Target, a bacterial PIN domain-containing protein: MTWSILYEFMRVTTHPRVMRKPWTAPQAMAFVSALLQSPGLGVLVATDRHVRVAAQVVSELPWISGNRVHDAHTAILMREHGVRRICTRDSDFRRFPFVEVVDPL

Starting binder: QKDKPKYFFHFGDDDDEEQLLFFLQPPPEKPSKEKKKKFKSILKELKKEFKNTKSKKIKQLLFFLEFVDKVLFN

The binder lays one strand along target residues 85–87 and another along 40–44, while its helices cover a largely nonpolar surface that includes target Phe9, Val12, Trp23 and Phe31. All structures and changes in binding here are computed, not measured. Each design is made from, and compared with, the best so far, the incumbent.

## Design 1: L21Y

Binder Leu21, in a loop, touches target Leu44, Thr74 and Leu77. Modelling L21Y suggests essentially unchanged binding. Tyrosine keeps the backbone bond to Leu44 and hydrogen-bonds to target His73, for no evident net gain.

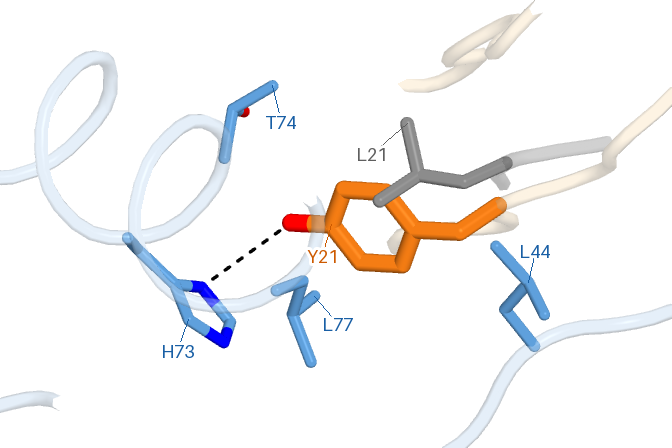
L21Y beside target Leu44, His73, Thr74 and Leu77, with the old side chain gray, the new one orange and the target blue. Each close-up shows one of several predicted models, with close polar atoms joined by dashes; some don't hold up in repeat predictions, and the text doesn't count them.

## Design 2: Y7Q and V68F

Binder Tyr7 rests against target Val102, and binder Val68 against target Leu35. The pair is predicted to weaken the interaction. Phe68 adds target Ser38, but Gln7 finds no steady partner and binder Phe8 loses its backbone bonds to target Arg85 and Cys87. Poorer strand pairing may be responsible.

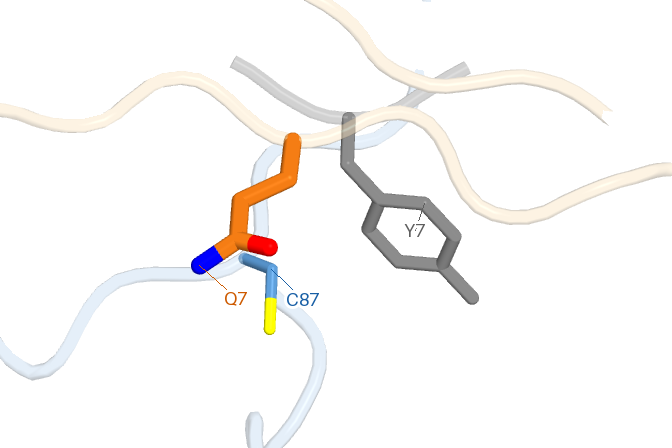
Y7Q near target Cys87, with the old binder laid onto the new pose.

## Design 3: F11L

Binder Phe11, in a loop, contacts target Ile5. Introducing F11L leaves predicted affinity about the same. Leucine retains the contact, so an aromatic ring appears unnecessary.

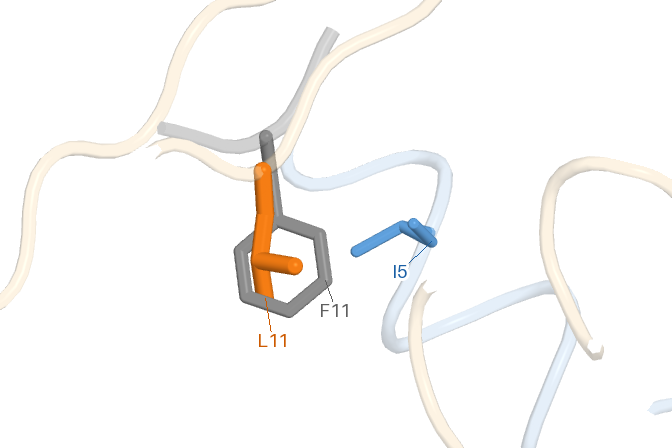
F11L beside target Ile5.

## Design 4: I42L and L46I

In the binder's first helix, Ile42 meets target Trp23 and Phe31, and Leu46 meets target Phe9. With these swaps, the modelled hold loosens sharply. Leu42 leaves Phe31 for target Phe9, Thr13 and Met19, Ile46 shifts to target Val12, and binder Glu45 loses its hydrogen bond to Trp23. Since only branching changes, shape probably matters here.

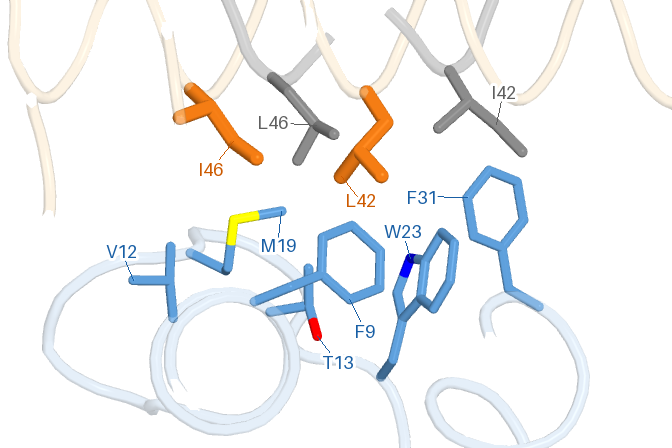
I42L and L46I among target Phe9, Val12, Trp23 and Phe31.

## Design 5: E18K and F67W

Binder Glu18 hydrogen-bonds to target Thr2, while binder Phe67 lies against target Cys87 and Pro104. The calculation suggests much poorer binding. Trp67 keeps those neighbours, but Lys18 has no lasting contact. The lost bond or the bulkier ring could be responsible.

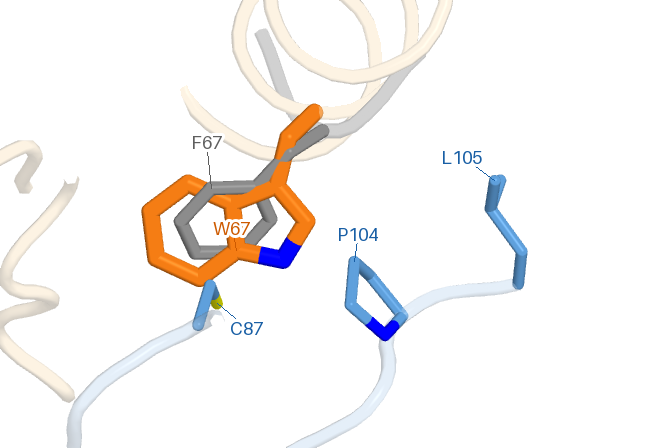
F67W beside target Cys87, Pro104 and Leu105.

## Design 6: D16L and F73H

Binder Asp16 grazes target His70, and binder Phe73 has no stable partner. These loop swaps are expected to weaken the interaction. Neither new residue engages the target steadily. Elsewhere, binder His10 gains bonds to target Cys87 and Thr88 while binder Glu45 loses its bond to target Trp23, leaving no clear explanation.

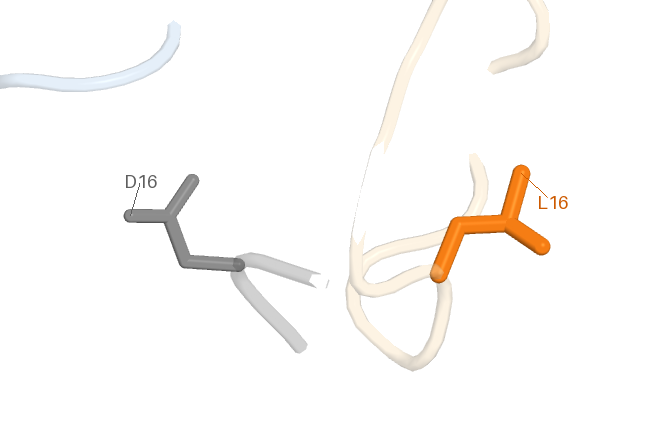
D16L, with the old binder laid onto the new pose and no target residue close enough to draw.

## Design 7: E49D and L72Q

Binder Glu49 touches target Met19, and binder Leu72 covers target Gly40 and Leu41. Introducing both swaps leaves computed affinity roughly unchanged. Asp49 keeps Met19 and forms a salt bridge with target Arg20, whereas Gln72 only skims the surface. Gain and loss may cancel.

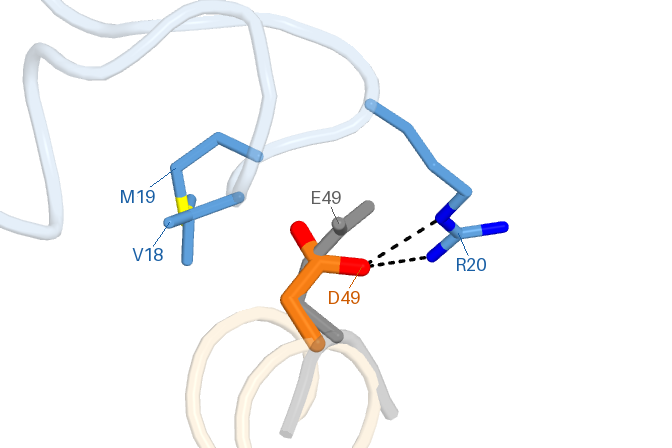
E49D beside target Val18, Met19 and Arg20.

## Design 8: F11Y and K57R

Binder Phe11 touches target Ile5, and Lys57, in the binder's second helix, touches Ile5 and target Glu8. With this pair, the predicted hold becomes far looser. Tyr11 adds target Ser4, while Arg57 keeps only Glu8. These modest changes do not account for so large a drop.

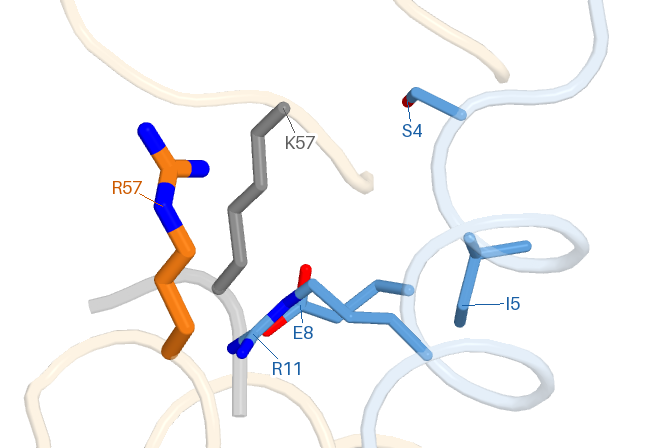
K57R near target Ser4, Ile5, Glu8 and Arg11.

## Design 9: Y7E

Binder Tyr7, on the first strand, leans on target Val102. Modelling Y7E points to poorer binding. Glutamate trades that contact for a salt bridge with target Arg85. As with glutamine earlier, a polar side chain seems an inadequate substitute for the ring.

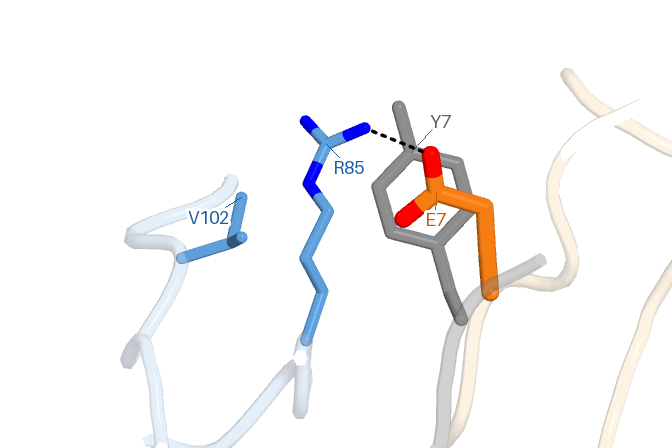
Y7E with target Arg85 and Val102.

## Design 10: F8A and K70N

Binder Phe8 sits among target Leu44, Met78, Val83 and Ile86, and binder Lys70 touches target Leu105. Together the swaps strengthen the predicted interaction, and this design becomes the incumbent. Ala8 retains Met78, Ile86 and the backbone pairing, Asn70 retains Leu105, and binder Phe23 now reaches Val83. Relief of crowding is plausible, but neither swap is tested alone.

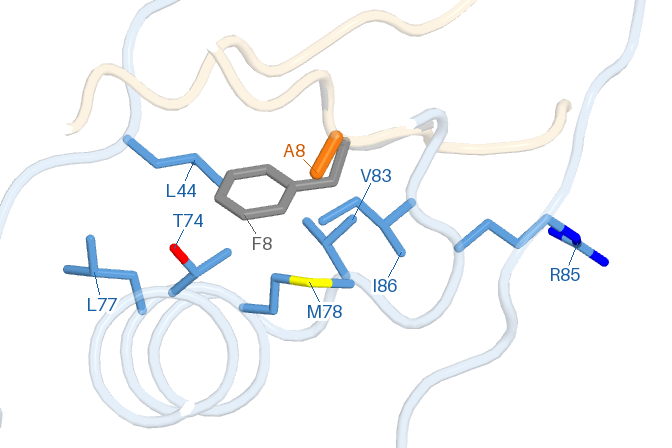
F8A among target Leu44, Met78, Val83 and Ile86.

## Design 11: F9H and L72P

Binder Phe9 contacts target Cys87, and binder Leu72 ends the second helix against target Gly40. Introducing these swaps greatly lowers predicted affinity. The model cannot place the binder reliably, so the new contacts are unknown. Proline may disturb the helix, or histidine may be too polar for the strand site.

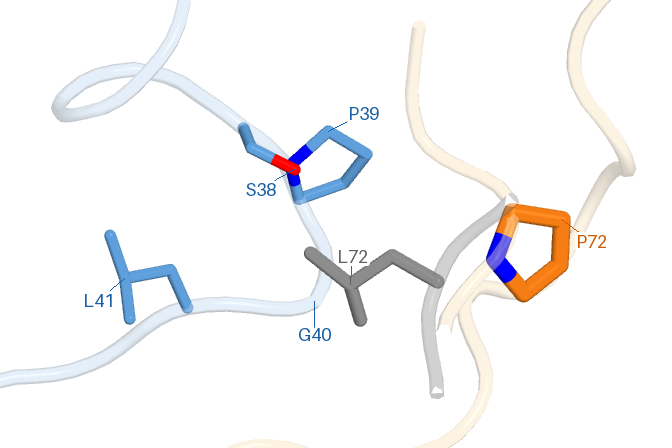
L72P near target Ser38, Pro39, Gly40 and Leu41.

## Design 12: A8I and F9L

Binder Ala8 touches target Met78 and Ile86, and binder Phe9 touches target Cys87. With both replaced, the computed hold slackens greatly. Leu9 keeps Cys87, and Ile8 adds target Leu44 and Val83, while binder Phe23 loses Val83. Renewed crowding or the missing ring at position 9 could explain the decline.

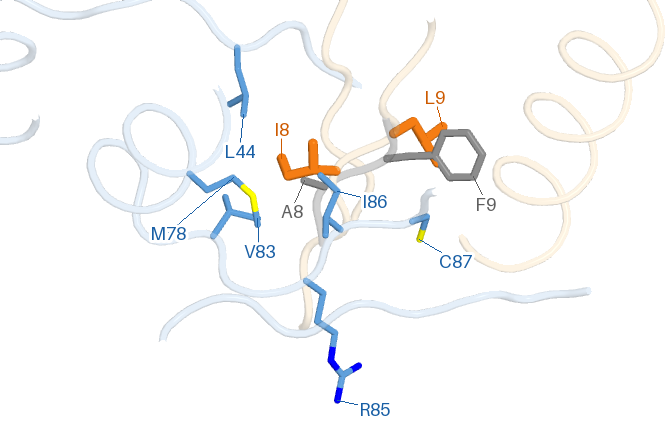
A8I and F9L beside target Leu44, Met78, Val83, Ile86 and Cys87.

## Design 13: L72H

Binder Leu72 rests on target Gly40. Modelling L72H suggests poorer binding. Histidine only brushes target Ser38, Pro39 and Gly40, and binder Asn70 loses target Leu105. Leucine probably fits better, although glutamine was tolerated alongside E49D.

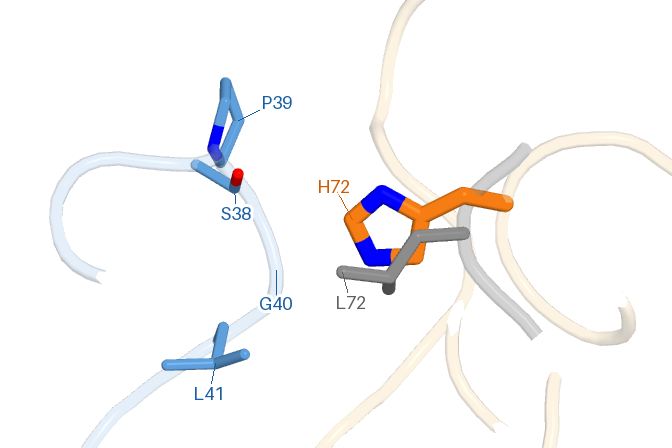
L72H beside target Ser38, Pro39, Gly40 and Leu41.

## Design 14: F23R

Binder Phe23, on the second strand, touches target Leu44 and Val83 and pairs with the backbone of target Gly42. F23R is predicted to strengthen the interaction and joins F8A and K70N in the incumbent. Arginine keeps Gly42 and Leu44 but forms no salt bridge, while binder His10 gains a hydrogen bond to target Thr88. The benefit may be indirect, through better seating of the strands.

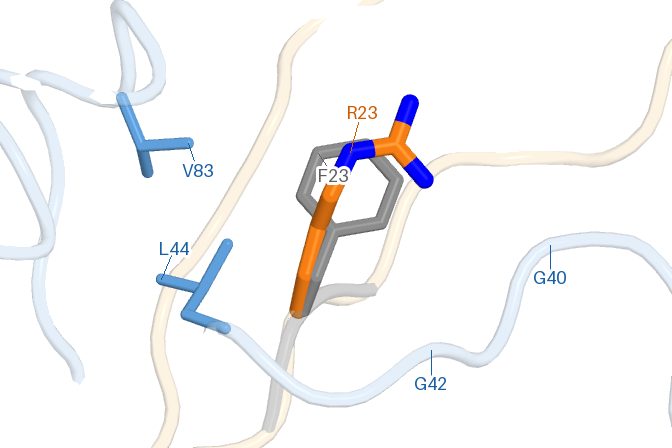
F23R near target Gly40, Gly42, Leu44 and Val83.

## Design 15: L21Y

In this incumbent, binder Leu21 touches target Met1, Leu44, Thr74 and Leu77. Introducing L21Y now decreases predicted affinity. Tyrosine hydrogen-bonds to Thr74 but leaves Met1, and binder His10 loses its contacts with target Ile86, Cys87 and Thr88. A swap that was neutral earlier may now disturb the neighbouring strand.

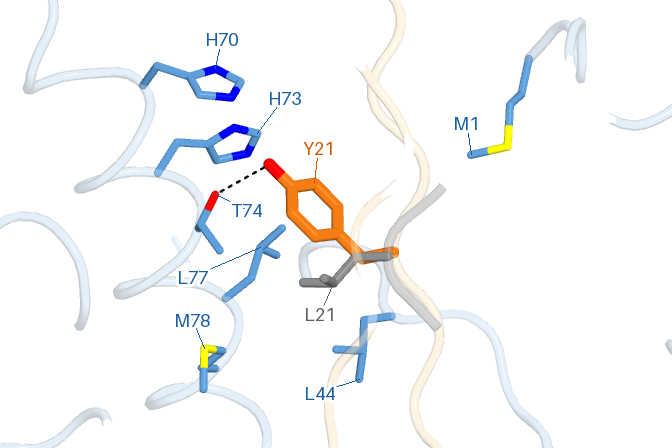
L21Y among target Met1, Leu44, Thr74 and Leu77.

## Design 16: L21Y and L72I

Binder Leu21 has the same partners, and binder Leu72 lies on target Gly40. With both swaps, the modelled hold loosens. Ile72 adds target Leu41 and Tyr21 bonds to target His73 and Thr74, but binder His10 suffers the same losses. Tyrosine is the likelier cause, since it is unfavorable alone in this incumbent.

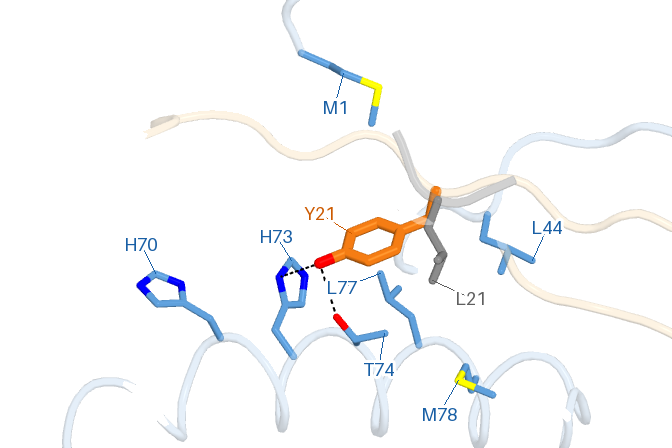
L21Y beside target Leu44, His73, Thr74 and Leu77.

## Design 17: E49N

Binder Glu49 touches target Met19 and hydrogen-bonds to the backbone of target Arg20. The calculation for E49N suggests poorer binding. Asparagine loses both and only grazes target Val18. Similarly short aspartate kept its grip in design 7, so negative charge may matter more than length.

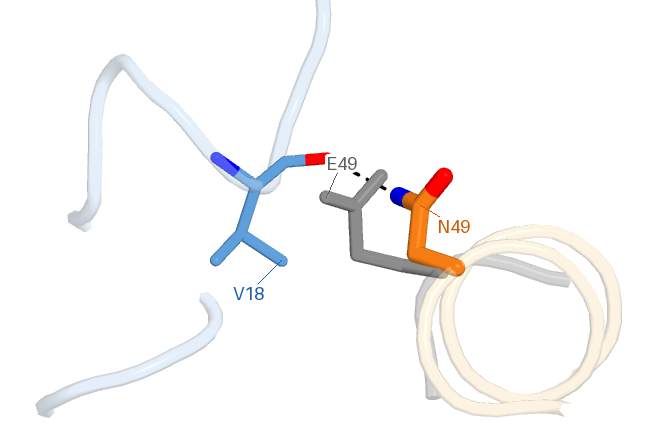
E49N near target Val18, with the old binder laid onto the new pose.

## Design 18: A8H and R23Y

Binder Ala8 touches target Met78 and Ile86, and binder Arg23 lies over target Leu44. This pair is expected to weaken the interaction severely. Tyr23 adds target Leu41, while His8 shifts to Leu44 and target Val83 and loses the backbone bond to target Arg85. Two rings beside Leu44 may crowd the strands.

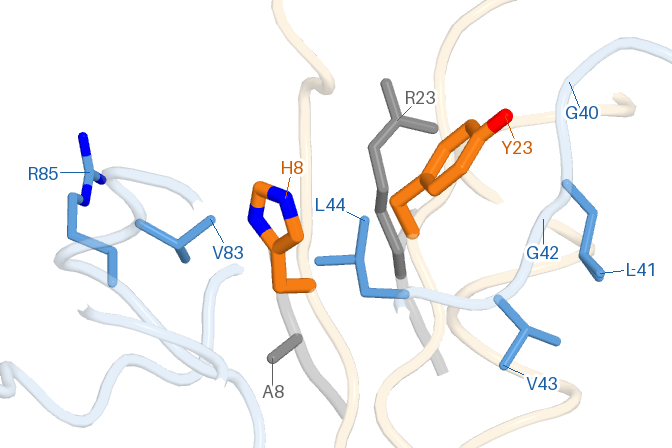
A8H and R23Y near target Leu41, Gly42, Leu44, Val83 and Arg85.

## What the predictions favor

The best binder is design 14, carrying F8A, K70N and F23R: QKDKPKYAFHFGDDDDEEQLLFRLQPPPEKPSKEKKKKFKSILKELKKEFKNTKSKKIKQLLFFLEFVDNVLFN

Its interface is modelled with confidence, and its predicted binding is far better than that of the starting binder.

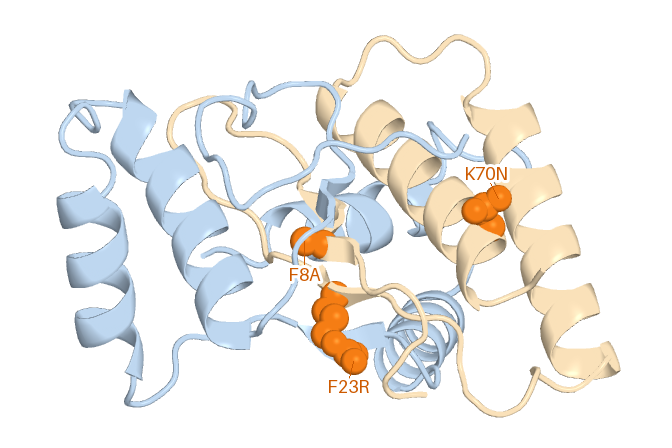
The final complex, with the target pale blue, the binder pale orange and side chains that differ from the start as orange spheres.

The predictions favor backbone pairing of binder positions 8 and 10 with target Arg85 and Cys87, and of positions 21, 23 and 25 with target Leu44, Gly42 and Gly40. On the binder, they prefer tyrosine at 7, leucine at 21, arginine at 23, an acid at 49 near target Arg20, and leucine at 72. Position 11 accepts phenylalanine or leucine. Paired swaps support, less directly, alanine at 8 with asparagine at 70, phenylalanine at 9, and Ile42 with Leu46 against target Phe9, Trp23 and Phe31.

They argue against polar replacements at binder position 7, asparagine at 49 and histidine at 72, and more tentatively against bulk at 8 and proline at 72. An added hydrogen bond or salt bridge appears not to be worth the loss of existing packing or strand pairing.